The target was a nitroreductase family deazaflavin-dependent oxidoreductase from Actinomycetes.

Target sequence: MDETARKMIDRLRAEPVEPYADGRPVPRVIDVVGRRSGEPRPFGVNVTALDGRLYVCSATRARDWVRNLVAAGRCRVERDGPGGADTERRPVMVEGNEAARVLATYLPQVEYRDPLLPFAPDAPVEEILPHVGRTAVLRLDPAA

Starting binder sequence: VTKAEKKELAAAYMETRARVAKEEGSPTGALPYDQLRAFVRSEFPKATDAEVTKLSIRLFIVYYPNQ

In silico complex, binder last:
């Protein structure tokens, strides 16, 4: 893990925990086993609660944490549960309207500006939907 | 820091990344940790250290390519 990422993760771990609110992205540290190294790989990400489910989003599927989540099929969300307990989750890639709805909720709130995406941060679901194959939206389901 | 100011910060950050990418041949223009914090402080000179940290985390989470 590079030095910049390590420093930012340490800072995020020291921040007060923001509670989930429906539709609002909040930052968390998530831990996942690296697909190539087999080593723990913490990363910082916004988690968006929507309709009783938790989601993480990326503009691209090529990010290491996206690939690691898909490969591992399990992760730990730090300070996610009651009293700030860590929780185990099962990440599942979502597609179609579910993914587009989550992105339409998420992107305007983070003022996302990536020139590689062919739609505005406040684009409606209809404009996002054709491009969900380029993005990643993973639902973080409870571990069984 | 207001929603409008956060929007302006994101726009300024993306402009800075584009400049760094062009001038330094960097594919992403991503700023190292100390430079990201310095950028946030330059945009909000009166921000507290806590505010600078929160804004830096926000930019990092959304835009940093190598996690």
């Amino acid at each position: 893990m590079d030095e910049t990422a390590r420093k930012m993760i340490d800072r995020l771990r020291a921040e007060p925990v923001e509670p989930y609110a429906d539709g609002r992205p909040v930052p968390r540290v998530i831990d996942v086993v690296g697909r190539r190294s087999g080593e723990p790989r913490p990363f910082g990400v916004n988690v968006t609660a929507l309709d009783g489910r938790l989601y993480v989003c990326s503009a691209t599927r090529a990010r290491d944490w996206v690939r690691n989540l898909v490969a591992a099929g399990r992760c730990r969300v730090e300070r996610d549960g009651p009293g700030g307990a860590d929780t185990e989750r099962r990440p599942v890639m979502v597609e179609g309207n579910e993914a587009a709805r989550v992105l339409a909720t998420y992107l305007p709130q983070v003022e996302y500006r990536d020139p590689l995406l062919p739609f505005a941060p406040d684009a409606p679901v209809e404009e996002i939907l054709p491009h969900v194959g380029r993005t990643a939206v993973l639902r973080l389901d409870p571990a069984a | 820091v207001t929603k409008a100011e956060k929007k302006e910060l994101a726009a300024a950050y993306m402009e800075t990344r584009a400049r760094v990418a062009k001038e330094e041949g960097s594919p992403t223009g991503a700023l190292p940790y100390d430079q990201l914090r310095a950028f946030v402080r330059s945009e909000f000179p009166k921000a507290t250290d806590a505010e600078v940290t929160k804004l830096s985390i926000r930019l990092f989470i959304v835009y940093y390519p190598n996690q």

Every structure and outcome here was predicted by computation, and nothing was measured in the lab.

With V20L introduced, the predicted verdict for binding was essentially no change. Neither valine nor leucine at this position in the binder's first helix made steady contact with the target. The starting sequence remained the working design.

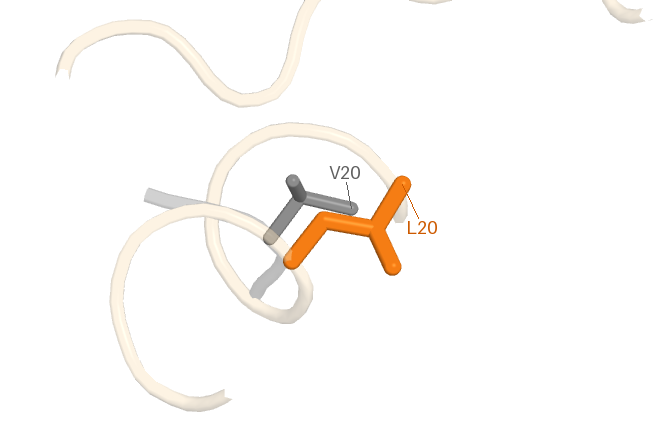
V20L, with the old side chain gray and the new one orange; target residues, blue in these close-ups, are too distant to appear. The close-ups each come from a single predicted structure, whose polar contacts are dashed; the discussion ignores those that don't recur across predictions.

What I61G did to predicted binding was weaken it severely. Ile61, in the binder's third helix, had rested against target Pro27, Gly44, Val45 and Asn46, and the variant could not be placed confidently on the target. Glycine probably left that patch uncovered, and it also tends to destabilize helices.

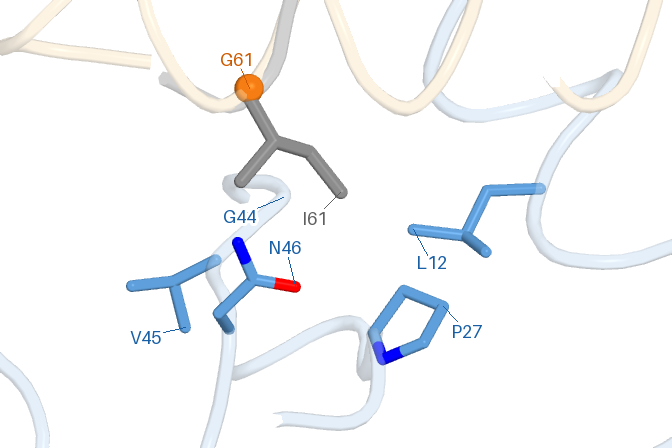
I61G laid onto the earlier design's pose, near target Pro27, Gly44, Val45 and Asn46.

The F60Y/I61A/Y64F variant was predicted to bind far less strongly. Binder Phe60 had lain against target Thr4, Ala5 and Met8, while Tyr64, in the binder's tail, had hydrogen-bonded to target Asp2. No reliable binding arrangement emerged. Shortening Ile61 was a plausible cause, but either aromatic change could have contributed.

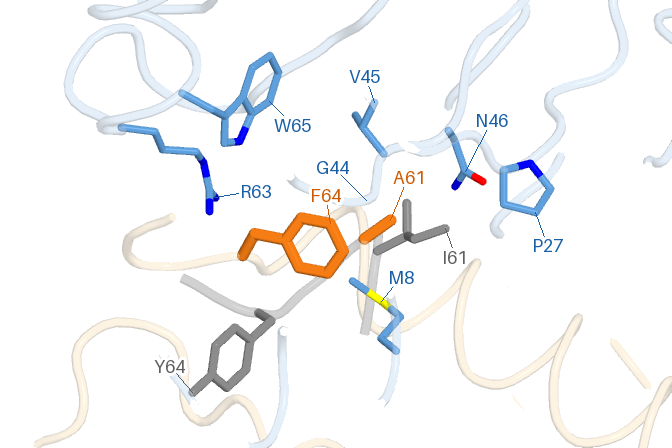
Y64F and I61A, with target Met8, Pro27, Val45 and Arg63.

Introduced into the binder, I61K/N66H gave a predicted affinity that was badly compromised. Again, the placement was uncertain. Binder Asn66 had only grazed target Asp2, so the likelier problem was lysine's charge on the uncharged patch that Ile61 had covered.

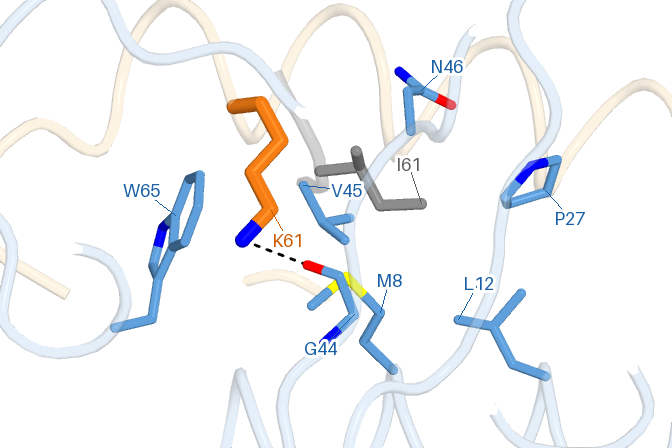
I61K, with target Met8, Leu12, Pro27 and Val45.

For V62A, the computed verdict was improvement. Val62, in the binder's third helix, had touched target Val110 and Tyr112 and hydrogen-bonded through its backbone to target Arg63. Alanine kept only the Tyr112 contact, so the contacts did not explain the gain, although alanine does suit helices better than valine. This variant became the working design.

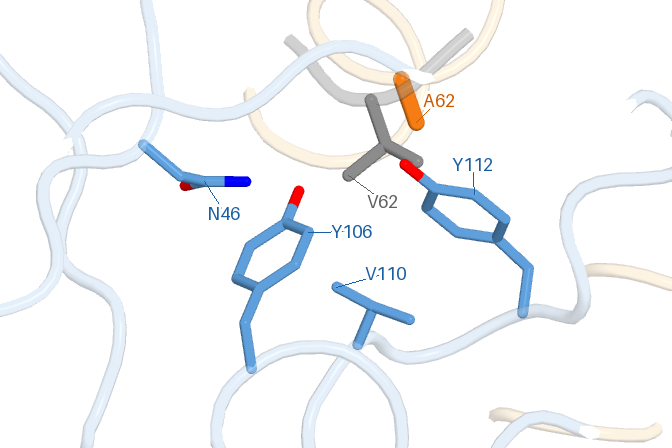
V62A, with target Tyr106, Val110 and Tyr112.

V20L/F44L/A62V weakened binding in the prediction. Binder position 20 and loop position 44 had no steady target contact before or after, while the restored valine regained target Val110. The loss was consistent with undoing V62A, though the other mutations could have mattered. The working design kept Ala62.

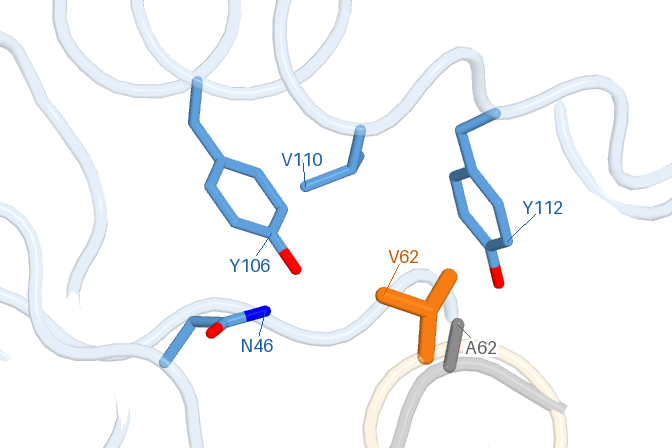
A62V, with target Tyr106, Val110 and Tyr112.

The M14I/I61V variant was predicted to bind less strongly. Ile14, in the binder's first helix, gained a contact with target Arg113, and Val61 kept isoleucine's contacts with target Met8, Gly44 and Val45 while adding Asn46. Elsewhere, some contacts formed, but binder Tyr33 lost its backbone hydrogen bond to target Thr4, and binder Asp34 its salt bridge to target Lys7. The shorter valine may have seated the binder less well.

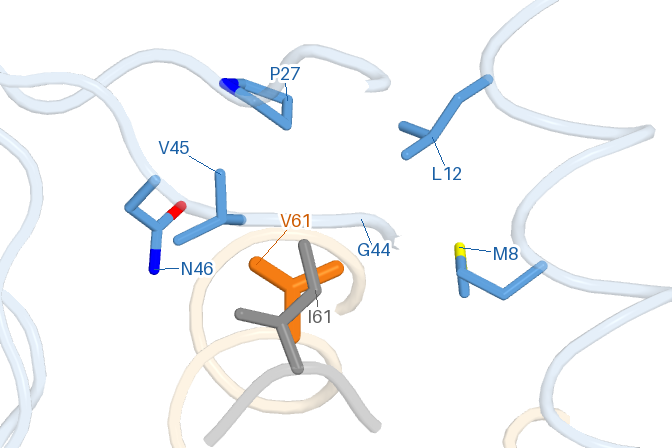
I61V, with target Met8, Gly44, Val45 and Asn46.

E5Q/M14Q/A62V gave an improved predicted affinity. Binder position 5 still had no steady contact, but Gln14 lay against target Arg113 and hydrogen-bonded to its backbone, where methionine had made no lasting contact. Val62 recovered target Val110 and Arg63, and binder Lys54 formed a salt bridge with target Glu18. No single mutation could be credited, and all three entered the working design.

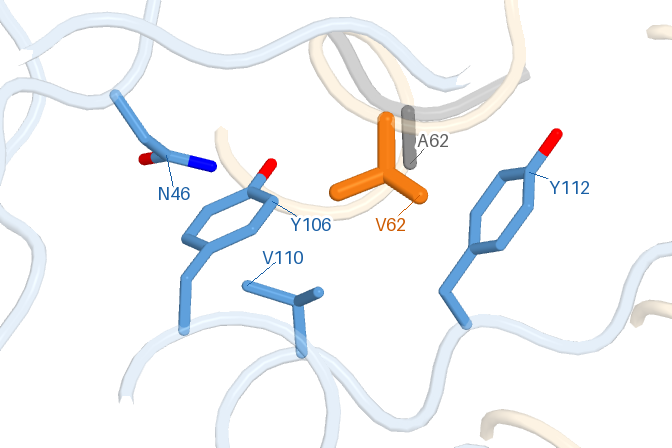
A62V, with target Asn46, Val110 and Tyr112.

When V62E/N66R was introduced, the predicted verdict was severe impairment. Glu62 kept target Val110 but lost Tyr112 and the backbone bond to Arg63. Binder Arg66, like the asparagine before it, only brushed target Asp2 and Ala5. A carboxylate was probably ill-suited to the largely nonpolar surface beside position 62.

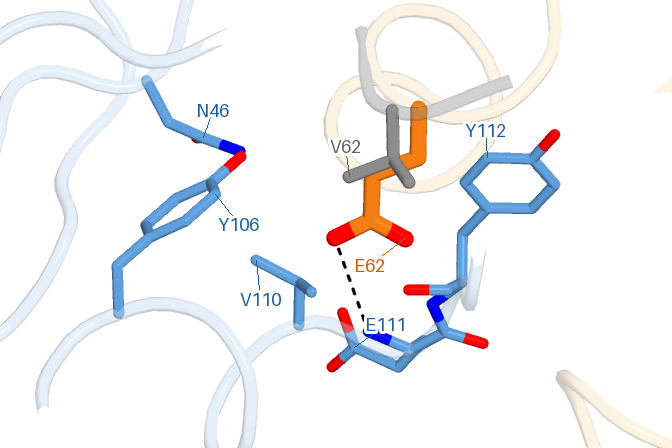
V62E, with target Val110, Glu111 and Tyr112.

What K54R/I57R did to modelled binding was weaken it greatly. In the binder's third helix, Arg54 preserved the salt bridge to target Glu18. Arg57 gained one to target Glu15 but gave up isoleucine's contacts with Met8 and Arg11. The binder shifted, losing hydrogen bonds from its Gln14 and Tyr33. The new charge pair apparently could not make up for the disturbed fit.

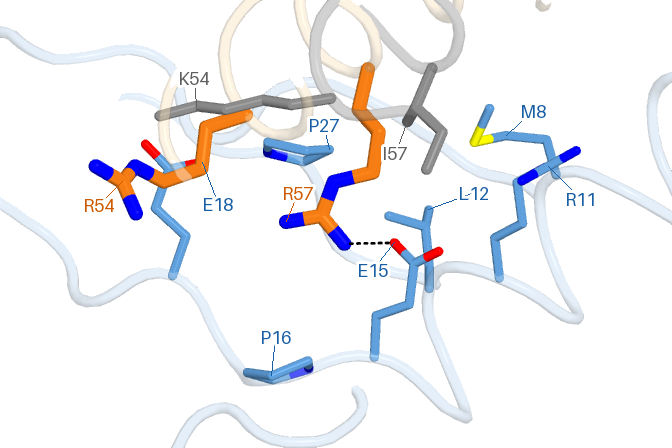
I57R and K54R, with target Met8, Arg11, Glu15 and Glu18.

The D34Q/I57V/R58Q variant was expected to bind much less strongly. Gln34, in the binder's second helix, lacked the charge to keep the salt bridge to target Lys7. Val57 held target Met8 and Leu12 but no longer reached Arg11 or Pro27. Gln58 exchanged arginine's bonds to target Glu18 and the Pro25 backbone for a hydrogen bond to Asn46. Any of these losses could have mattered.

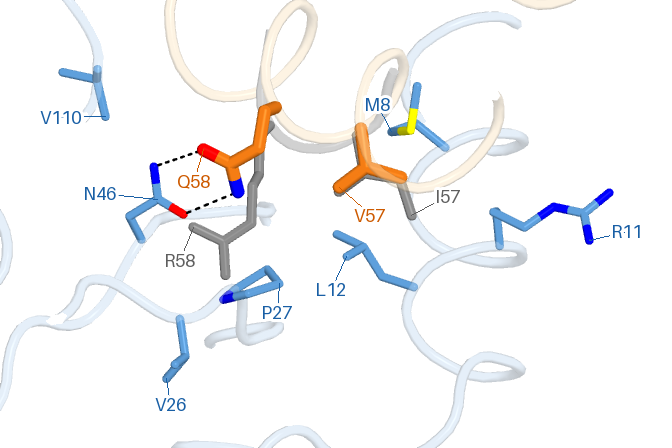
I57V and R58Q, with target Met8, Leu12, Pro27 and Asn46.

Introduced together, I57H/Y63F/N66Y left predicted affinity heavily compromised. The more polar His57 lost target Pro27, and binder Tyr66 stayed peripheral. Phe63, at the end of the binder's third helix, still lay against target Tyr112 but lacked the hydroxyl that had bonded to the backbone of Glu111 and Arg113. The changes at 57 and 63 were both plausible causes, and the working design stayed unchanged.

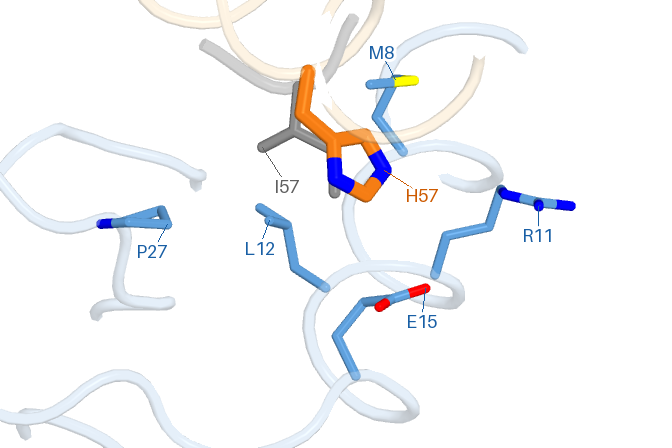
I57H, with target Met8, Arg11, Leu12 and Pro27.

For Q14M/F44L, the predicted verdict was improvement. Binder Met14 gave up glutamine's hydrogen bond but stayed against target Arg113, and Leu44 had no steady target contact. Elsewhere, binder Arg17 formed a salt bridge with target Asp114, while binder Pro32 and Arg58 reached target Thr4 and Val110, respectively. The pair may have subtly adjusted how the helices sat, and it was carried into the working design.

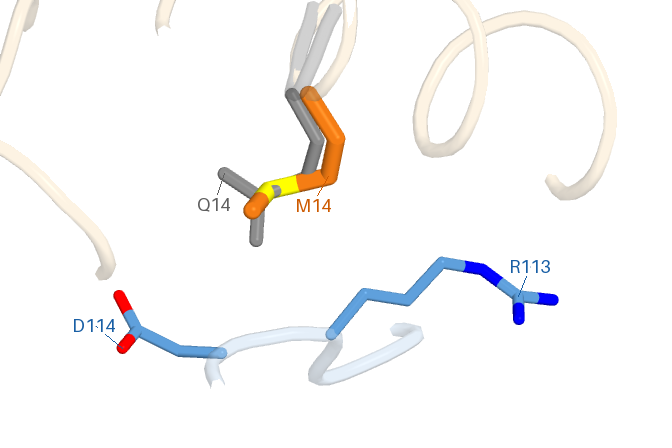
Q14M, with target Arg113 and Asp114.

Y63F weakened predicted binding sharply. The ring still met target Tyr112, but the hydrogen bond to the Arg113 backbone disappeared. Binder Lys7, Met14 and Arg17 also lost their contacts with target Glu111, Arg113 and Asp114, respectively. Since only a hydroxyl had been removed, that group probably helped hold this target loop against the binder's first helix.

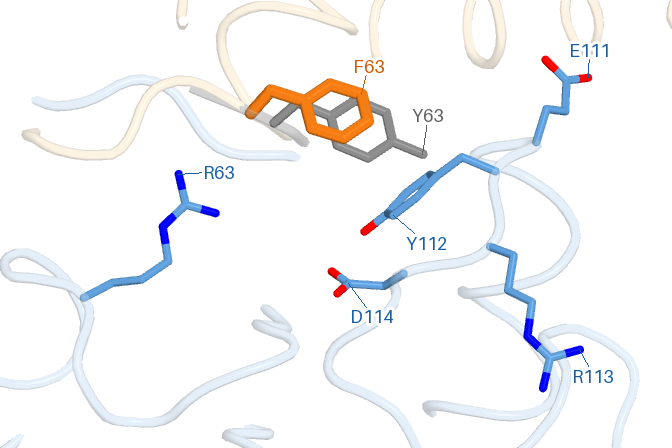
Y63F, with target Glu111, Tyr112, Arg113 and Asp114.

The Y33F/V62Q variant was predicted to bind less strongly. Phe33, in the binder's second helix, preserved tyrosine's contacts with target Thr4, Lys7, Met8 and Arg11. Gln62 lost target Tyr112, as glutamate had, and the binder's first helix again let go of the neighboring loop residues. This pointed toward the polar side chain at 62, without clearing Y33F.

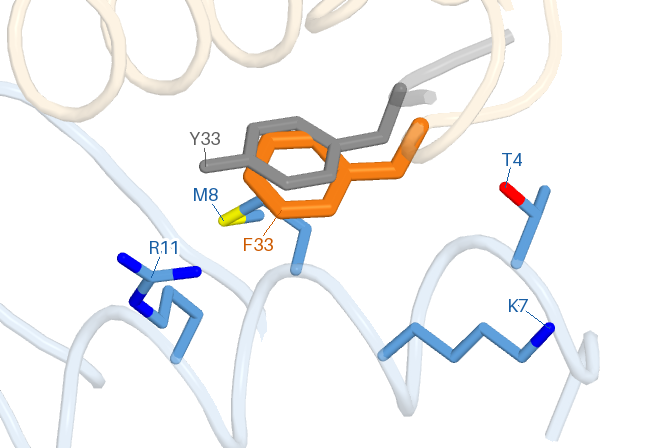
Y33F, with target Thr4, Lys7, Met8 and Arg11.

F60I/I61M gave a computed affinity that was greatly reduced. Binder Ile60 lost target Ala5, while Met61 added target Leu12 and Pro27 but lost the backbone bond to target Arg63. Binder contacts with target Arg113 and Asp114 also disappeared. Both replacements were hydrophobic, which suggested that shape mattered too.

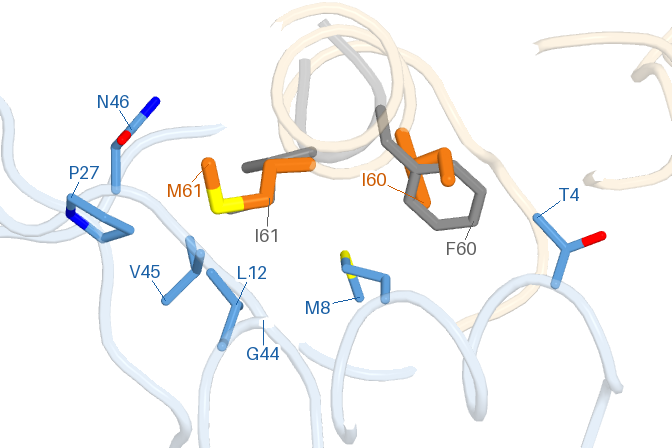
I61M and F60I, with target Thr4, Met8, Leu12 and Pro27.

With F60Y introduced, the predicted verdict was a large impairment. Binder Tyr60 kept phenylalanine's contacts and added a hydrogen bond to the backbone of target Ala5. However, binder Pro32, Ile57 and Arg58 lost target Thr4, Met8 and Val110, respectively. Accommodating the hydroxyl may have displaced nearby packing, and the working design kept Phe60.

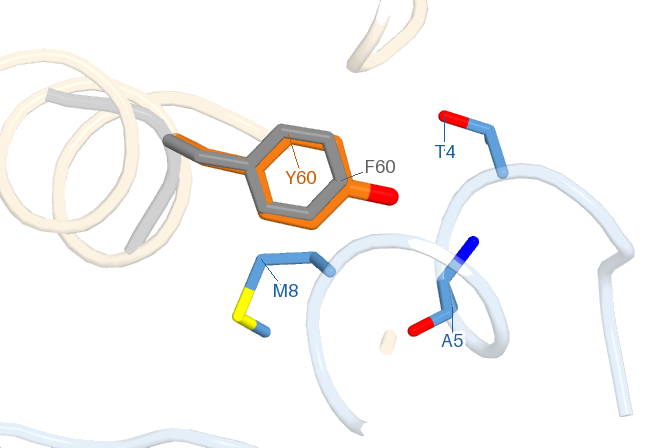
F60Y, with target Thr4, Ala5 and Met8.

The best design overall was the one produced by Q14M/F44L: VTKAQKKELAAAYMETRARVAKEEGSPTGALPYDQLRAFVRSELPKATDAEVTKLSIRLFIVYYPNQ

It had a confidently modelled interface and was predicted to bind far better than the start. Because positions 14 and 62 had reverted, it differed only by E5Q/F44L. Neither residue steadily touched the target, so direct contacts did not explain the gain, and an effect on the binder's own structure was possible.

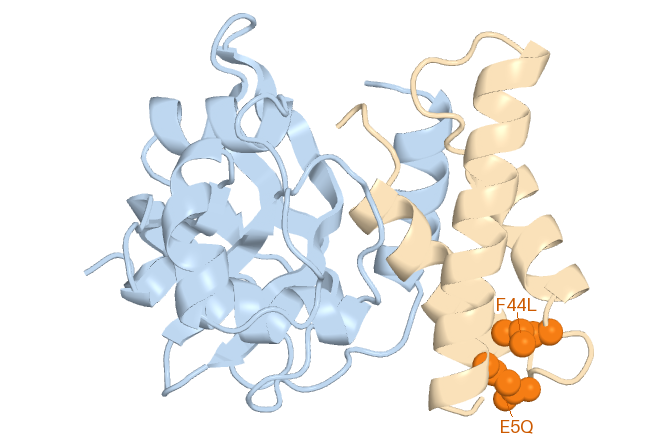
The final complex, with the target pale blue, the binder pale orange and the side chains changed from the start as orange spheres.

Overall, the predictions favored a nonpolar core on the binder's third helix: Ile57 against target Met8 and Leu12, Phe60 against Thr4, Ala5 and Met8, and Ile61 against Met8, Gly44 and Val45. They favored small, nonpolar alanine or valine at binder position 62, beside target Tyr112, and tyrosine at 63, with its hydroxyl reaching the target's Arg113 backbone.

Around that core, the best design kept Tyr33 along the target's first helix, Tyr64 bonded to target Asp2, and Arg58 bonded to the target backbone. Binder Arg17, Asp34 and Lys54 paired with target Asp114, Lys7 and Glu18, respectively, though none was tested alone.

The clearest things to avoid, according to the predictions, were glycine at 61, adding a hydroxyl at 60 and removing the one at 63. Charged or polar residues at 57, 61 or 62, and nonpolar substitutes at 57, 60 or 61, also fared poorly, but were tested only alongside other mutations.